Designing a small binder for benzoylsuccinyl-CoA thiolase

A tryptophan, with its broad double ring, marks one strand of the target, benzoylsuccinyl-CoA thiolase. Serine, phenylalanine and threonine follow it along the strand, and other strands and loops complete the site.

The target sequence is: MTEATVPVLDGWFTLDGAAPHLIGTRCAACGTYYFPKLETFCRNPDCESSQFETVELSRRGRLWSFTNACYKPPEPYIAADPFVPYAIAAVELDREKMVVLGQVVDGVGVEDLKAGIEMELVLGTIADANLPEGKLTWKWKPVEGAGQ

The starting design is a minibinder of 68 residues: GKFRMELYFADPNITLEQFKERIKEFVPFMPLSEELRSEIFAAMTDEELEKYLEEAKDQRAVMEFDVN

This is the structural model for those sequences.
């Protein structure tokens, strides 16, 4: 069985397994960051620019908010058997000061998390109905010592 | 059935609009059917969300939505 290689969303994150980055945009006029990419008009109310640069976002942030998914996932998602609830994190990136959501890595639940701890972006696998090896997605992992 | 969600948040002064927006952002990240997502959003009234936020303790809100 091969490892997952197909991303759930093409072009939203880099596929470097050692140091993945989310791919967003930055307004060329005011410097506001966006994820997913915004390429039409800057949403900063003090800015009317339509010029953006594509950027790789920083990989570290602080855990701003989190939740668990206590409901067994329905199709097309394939749940583990037995089903184990998992956490979803909203992480505020240190440089960009923007919040990005993602699943927390397997084996880490809400009981292992506390608002404000440092989180690191990693790649992980999510099940796929058509690909037995699954697909790649970004996930959040507590930095060593943050909740271990 | 019931869909249960616990939301932990860093801001002790979170507003109802921030709370609602965070939930709307989290639900699409969950591996749920479109039907279940629609049922959850339909159950999310401002009155119910305000109640859950008022009952929150230690910056943790517990919500349960009646779903099919």
């Amino acid at each position: 069985m091969t490892e997952a290689t197909v991303p759930v969303l093409d072009g939203w994150f880099t596929l470097d397994g050692a140091a993945p980055h989310l791919i967003g945009t930055r307004c060329a006029a005011c410097g506001t960051y966006y994820f997913p990419k915004l390429e039409t008009f800057c949403r900063n109310p003090d800015c009317e620019s339509s010029q953006f640069e594509t950027v790789e976002l920083s990989r570290r942030g602080r855990l701003w908010s989190f939740t668990n998914a206590c409901y067994k996932p329905p199709e097309p998602y394939i749940a583990a058997d037995p089903f184990v609830p998992y956490a979803i994190a909203a992480v505020e990136l240190d440089r960009e000061k923007m919040v990005v959501l993602g699943q927390v890595v397997d084996g880490v639940g809400v009981e292992d998390l506390k608002a404000g701890i440092e989180m690191e972006l990693v790649l992980g696998t999510i099940a796929d109905a058509n690909l037995p090896e699954g697909k790649l997605t970004w996930k959040w992992k507590p930095v060593e010592g943050a909740g271990q | 059935g019931k869909f249960r969600m616990e939301l932990y948040f860093a801001d002790p002064n979170i507003t109802l609009e921030q709370f609602k927006e965070r939930i709307k952002e989290f639900v699409p990240f969950m591996p749920l059917s479109e039907e279940l997502r629609s049922e959850i959003f339909a159950a999310m009234t401002d009155e119910e969300l305000e109640k859950y936020l008022e009952e929150a303790k230690d910056q943790r809100a517990v919500m349960e939505f009646d779903v099919n």

Nothing here is measured; all structures and outcomes are computed predictions. Each variant is made from the best design so far, called the baseline, and compared with it. Replacements are always in the binder.

Is F to W at position 3 a predicted upgrade? F3 lies in the first strand of the starting design, which has no reliable placement on the target. No, it is more of a sidegrade, and the baseline stays. The binder remains unplaced with the larger ring, so there are no contacts to interpret.

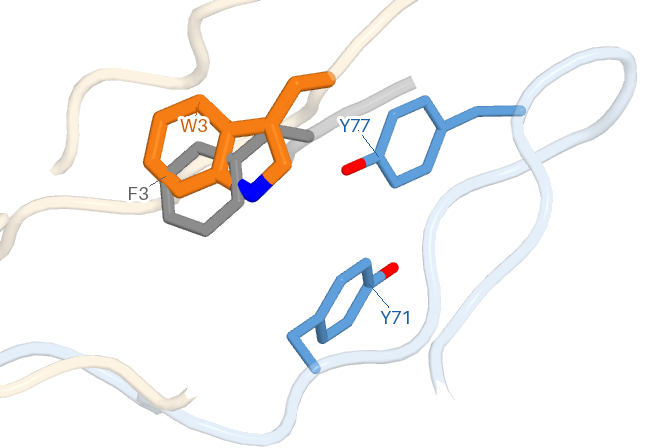
F to W at position 3, with the old side chain gray, the new one orange and target Y71 and Y77 blue. Only one of the repeated predictions is pictured each time, with dashes for its possible hydrogen bonds; the text counts only contacts that most of the models share.

Is the predicted effect on affinity of L to V at position 7, together with E to Q at position 55, enhancing, neutral or detrimental? L7 is in the first strand and E55 in the third helix, neither with assignable contacts. It is enhancing, and both replacements enter the baseline. The binder now settles on the target, with V7 grazing target S65, F66 and T67 and Q55 making no lasting contact. Valine's preference for strands may help, but neither replacement is tested alone.

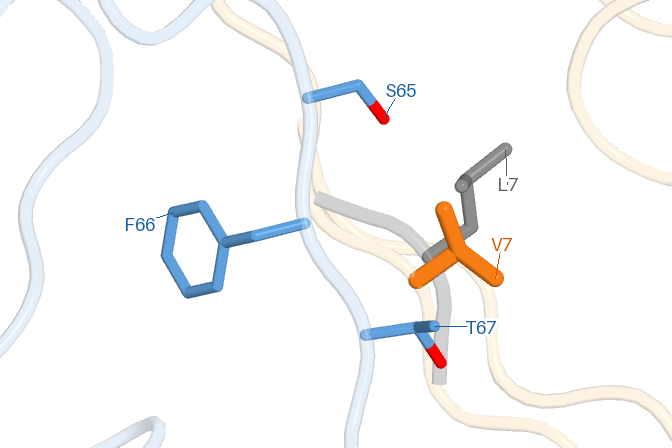
L to V at position 7, beside target S65, F66 and T67.

How does F to L at position 9 fare against the baseline, where this strand residue rests on target W64? It fares far worse in the prediction and is dropped. The binder loses its defined placement, perhaps because leucine cannot reproduce the contact between two aromatic rings.

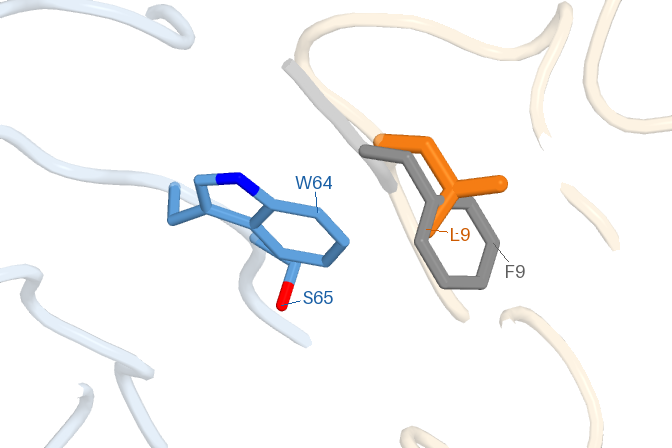
F to L at position 9, beside target W64 and S65.

Would the variant with F to N at position 26 bind less well? F26, in the first helix, lies against target S65, F66, T67, I88, A90 and L101. Yes, it is predicted to bind less well, and F26 stays. No reliable complex emerges, and a small polar amide probably suits this largely hydrophobic patch poorly.

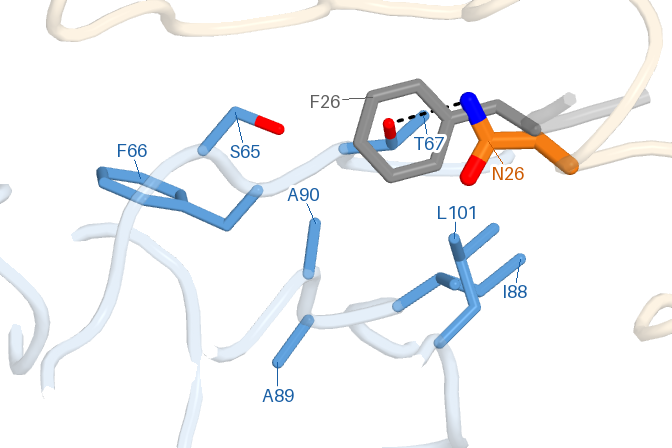
F to N at position 26, with target F66, I88, A90 and L101.

Is F to I at position 26, on that same patch, an upgrade for binding? No, it is a predicted downgrade and is set aside. The placement again becomes uncertain. Since isoleucine is also hydrophobic, the size or flatness of the ring seems to matter too.

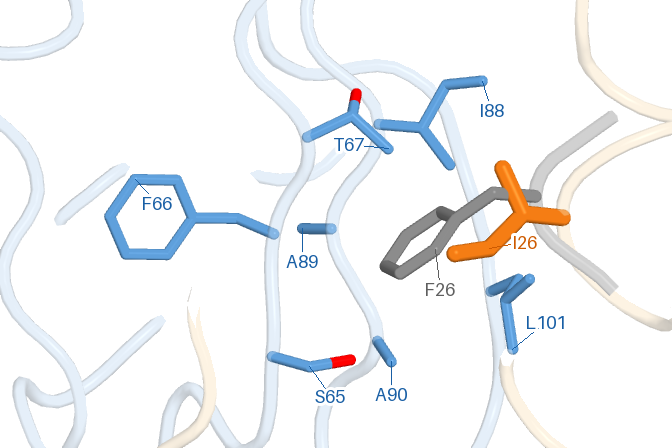
F to I at position 26, with target F66, I88, A90 and L101.

How does M to Y at position 30 affect the binder? In the baseline, this loop methionine only brushes target T67, N68, A69, Y86 and I88. The variant probably outperforms the baseline, and it takes over that role. Y30 hydrogen bonds to target T67 and the backbone of N68, and nestles against T67, N68, A69, Y71 and I88. Binder F9 also gains contact with target S65, while binder P31 leaves target A69. A ring tipped with a hydroxyl plausibly suits this partly polar surface.

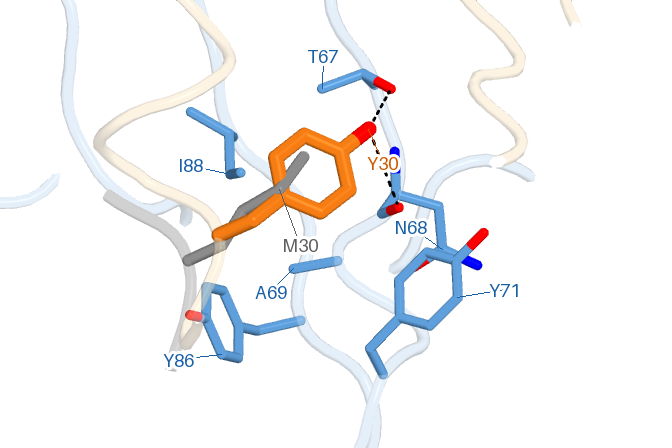
M to Y at position 30, with target T67, N68, A69, Y71 and I88.

Is F to L at position 9 an upgrade now that F9 meets both W64 and S65 on the target? No, it is a large predicted downgrade and is not kept. The binder has no dependable position, suggesting that Y30 cannot make up for the missing ring.

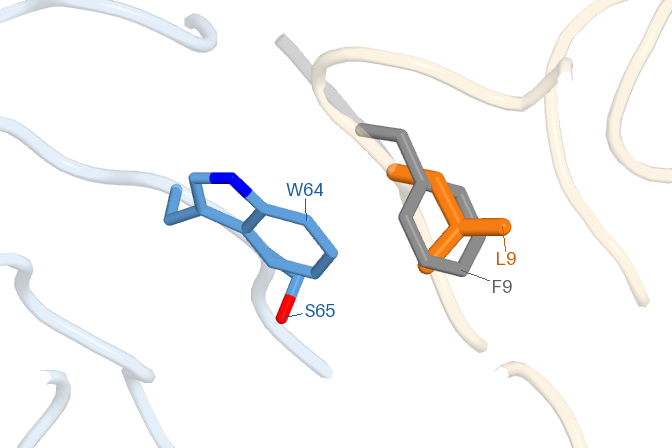
F to L at position 9, near target W64 and S65.

Is F to I at position 9, facing those same target residues, enhancing, neutral or detrimental? It is strongly detrimental to predicted affinity, so F9 remains. I9 only skims target W64 and S65. Binder Y8 loses its backbone hydrogen bond to target S65 and meets V110, binder R22 trades target V99 for a hydrogen bond to S65, and binder V7 leaves target T67. The branched side chain may disturb how the whole strand sits.

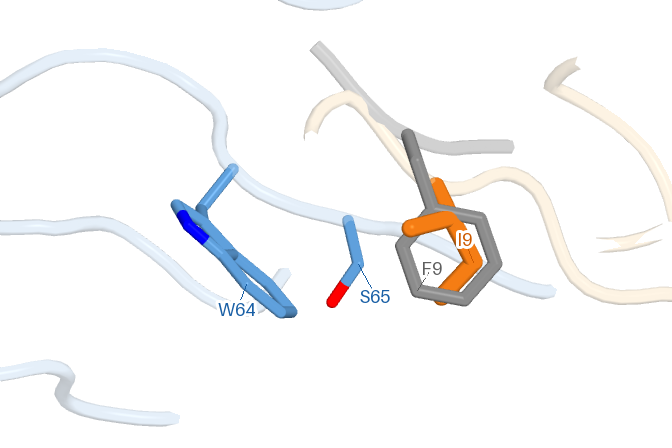
F to I at position 9, near target W64 and S65.

How does F to Y at position 9, which adds a hydroxyl to the ring touching target W64 and S65, fare? It is predicted to fare worse, and the baseline holds. Y9 touches the same residues, so the contacts do not explain the loss, though the hydroxyl may be awkward to accommodate.

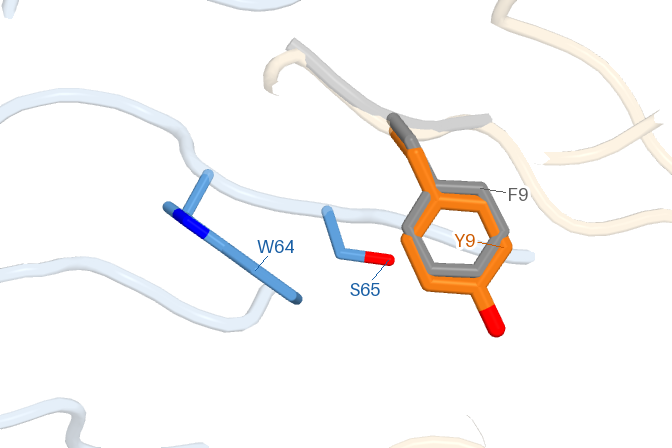
F to Y at position 9, near target W64 and S65.

Would the variant with F to R at position 26 bind less well than the baseline, whose ring covers the patch around target I88, A90 and L101? Yes, it is expected to bind far less well and is discarded. No clear binding arrangement remains, probably because burying a charge there is costly.

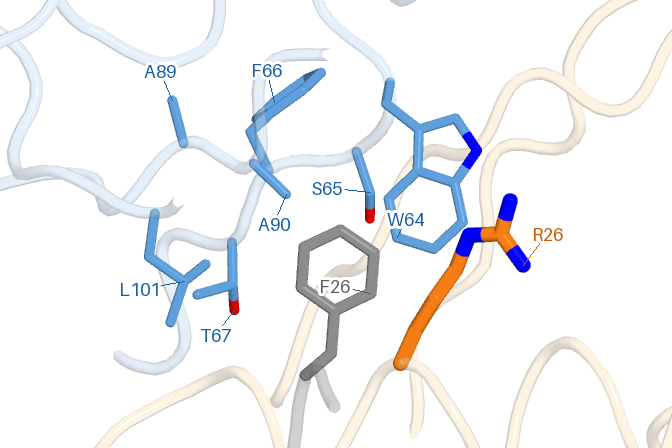
F to R at position 26, with target S65, F66, T67, A90 and L101.

Is R to W at position 22 an upgrade for binding? This arginine in the first helix leans on target W64, A90 and V99. No, it is a steep predicted downgrade and is left behind. W22 contacts target W64, V99 and L101, and binder L32 reaches target Y71. The bulky ring may shift the helix, although the contacts give no clear cause.

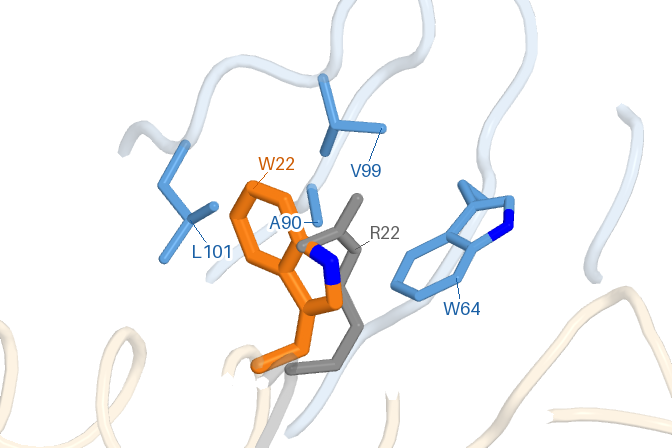
R to W at position 22, with target W64, A90, V99 and L101.

How does E to L at position 6 affect the binder? The backbone of this strand residue hydrogen bonds to target T67. The variant probably underperforms the baseline by a wide margin, so E6 stays. The binder can no longer be placed reliably. Leucine offers the same backbone groups, so the polarity or charge of glutamate may be what counts.

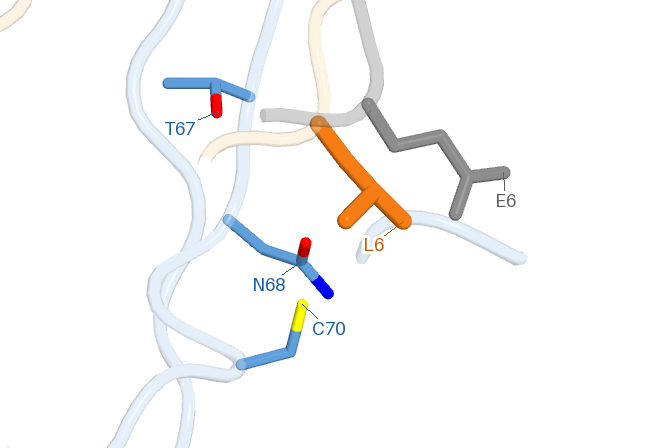
E to L at position 6, with target T67, N68 and C70.

Is E to Q at position 25, where the first helix lightly touches target L101, an upgrade? No, it is a predicted sidegrade and is not carried forward. Q25 sits more closely against L101, while binder Y30 stops resting on target N68. These small shifts may offset each other.

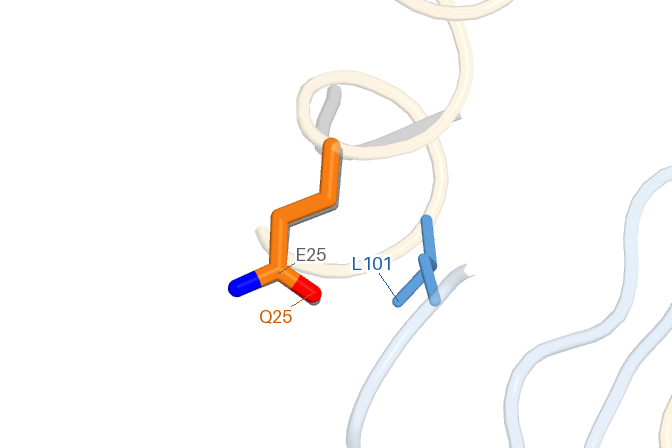
E to Q at position 25, beside target L101.

Is E to R at position 21 enhancing, neutral or detrimental? E21 sits in the first helix without any consistent target contact. It is enhancing for computed affinity, and R21 joins the baseline. The arginine makes no consistent contact either, leaving the gain unexplained, though reversing the charge might affect the helix or longer-range electrostatics.

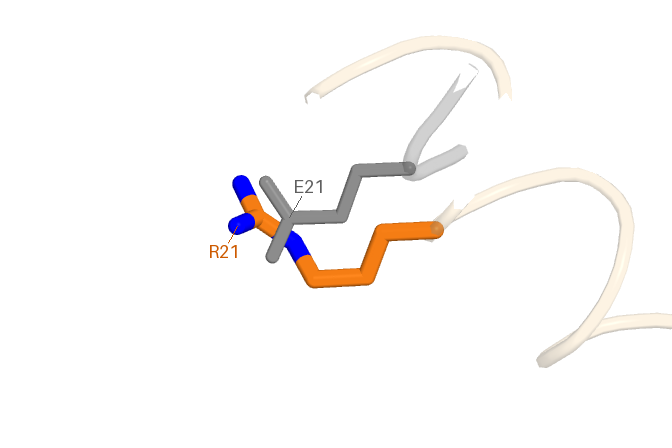
E to R at position 21, with no target residue near enough to draw.

How does F to L at position 9 fare against this new baseline, in which F9 still touches target W64 and S65? It fares far worse in the prediction and is rejected. The placement is lost once more, so the apparent need for the ring persists with R21 present.

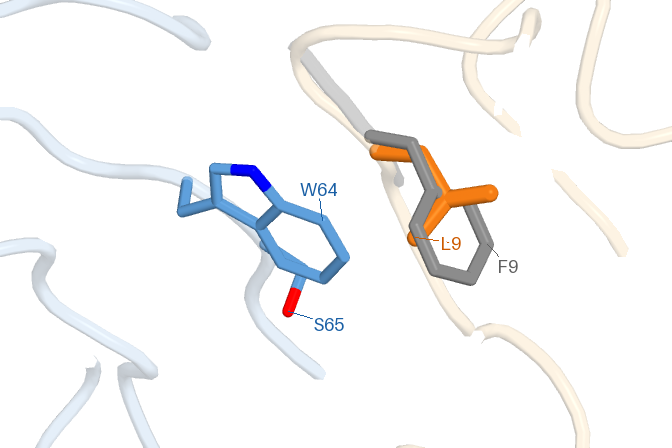
F to L at position 9, alongside target W64 and S65.

Would the variant with S to L at position 33 bind less well? This loop serine just reaches target Y77. Yes, it is modelled as binding far less well, and S33 stays. L33 finds no stable partner on the target. So small a contact change hardly explains the loss, but serine may help the loop hold its shape.

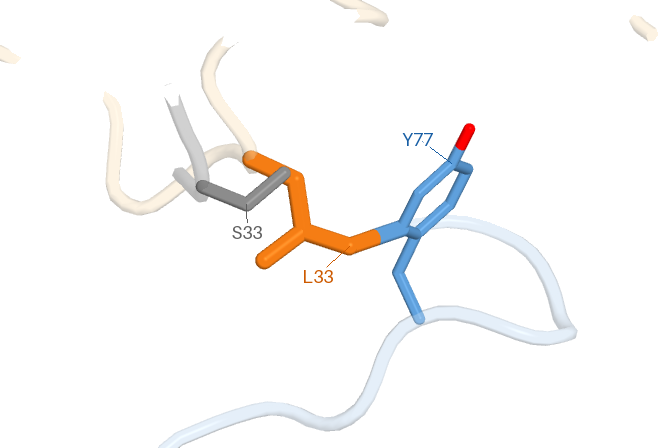
S to L at position 33, near target Y77.

Is V to I at position 7, combined with L to F at position 16, an upgrade for binding? V7 rests on target T67, while L16, in the first helix, has no regular target contact. No, the pair is a large predicted downgrade, and neither is kept. I7 still meets T67 and F16 stays off the target, but binder F26 loses target A90. Added bulk may displace the helix, and either replacement could be responsible.

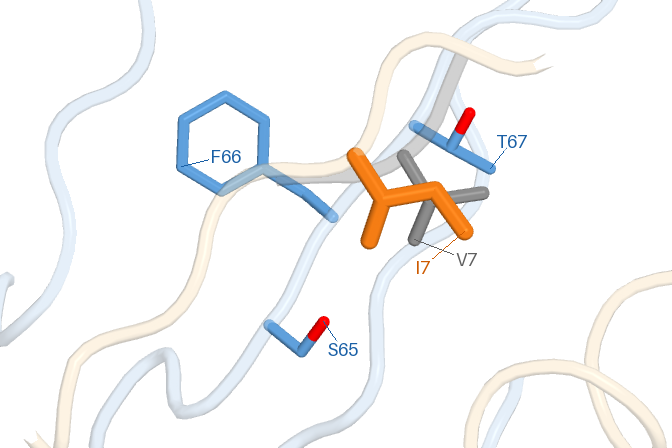
V to I at position 7, with target S65, F66 and T67.

How does R to L at position 22 affect the binder, given that R22 now lies against target W64 and V99? The variant probably outperforms the baseline and is carried forward. L22 fits against target W64 and S65, while binder F9 loses both contacts and binder D11 leaves W64. With tryptophan faring poorly here, the likely benefit is a hydrophobic side chain of moderate size.

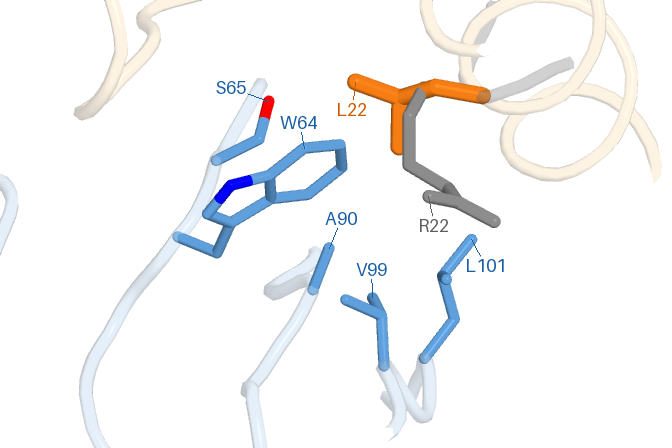
R to L at position 22, with target W64, S65, A90, V99 and L101.

Is Y to M at position 30 an upgrade? Y30 currently hydrogen bonds to target T67 and lies against T67, A69 and I88. No, it is a large predicted downgrade, and Y30 stays. Methionine keeps A69 and I88 but loses T67. Binder K2 and R4 gain backbone hydrogen bonds with target K72 and C70, and binder F3 meets target A69, yet binder I14 and Q18 leave target W64. Tyrosine therefore seems to help set the position of the whole binder.

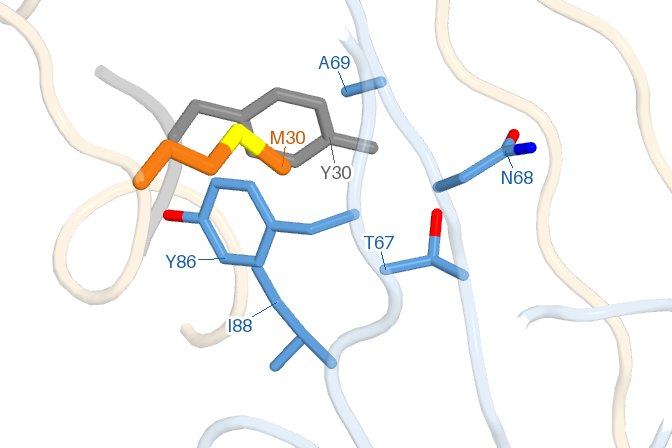
Y to M at position 30, with target T67, N68, A69, Y86 and I88.

The best design overall carries V7, R21, L22, Y30 and Q55. It is predicted to be far better than the start and has a confidently modelled interface.

Its sequence is: GKFRMEVYFADPNITLEQFKRLIKEFVPFYPLSEELRSEIFAAMTDEELEKYLEQAKDQRAVMEFDVN

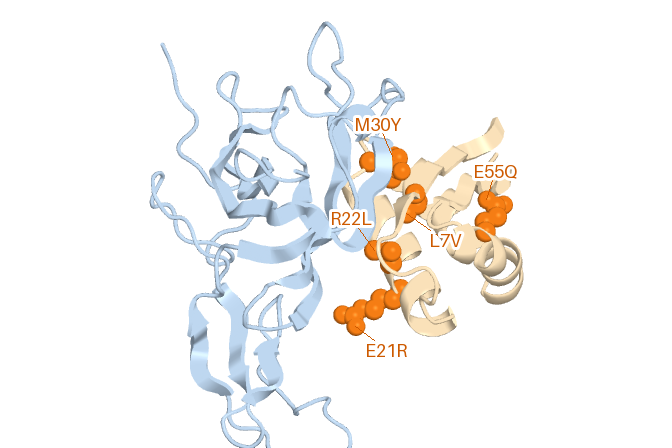
The final complex, with the target pale blue, the binder pale orange and side chains that differ from the start as orange spheres.

The predictions favor a binder that runs a strand along target W64 to T67. The backbones of binder E6 and Y8 hydrogen bond to target T67 and S65, and binder Y8 and A10 pair with the backbones of target F66 and W64. Binder A10, I14, Q18 and L22 gather around that tryptophan, with leucine preferred over arginine or tryptophan at position 22.

They also favor phenylalanine at binder position 26, covering target I88, A90 and L101, and tyrosine at position 30, combining packing with a hydrogen bond to target T67. Binder F29 adds contacts with target Y86, I88, L101 and G102, and binder P31 with target P73 and F83, though neither is varied. Phenylalanine beats every alternative tried at position 9, despite losing its direct packing in the final design, and arginine is favored over glutamate at position 21 without steadily touching the target.

The choices to avoid, on these predictions, are giving up the rings at positions 9, 26 and 30, placing tryptophan at 22, putting leucine at 6 or 33, and enlarging positions 7 and 16 together.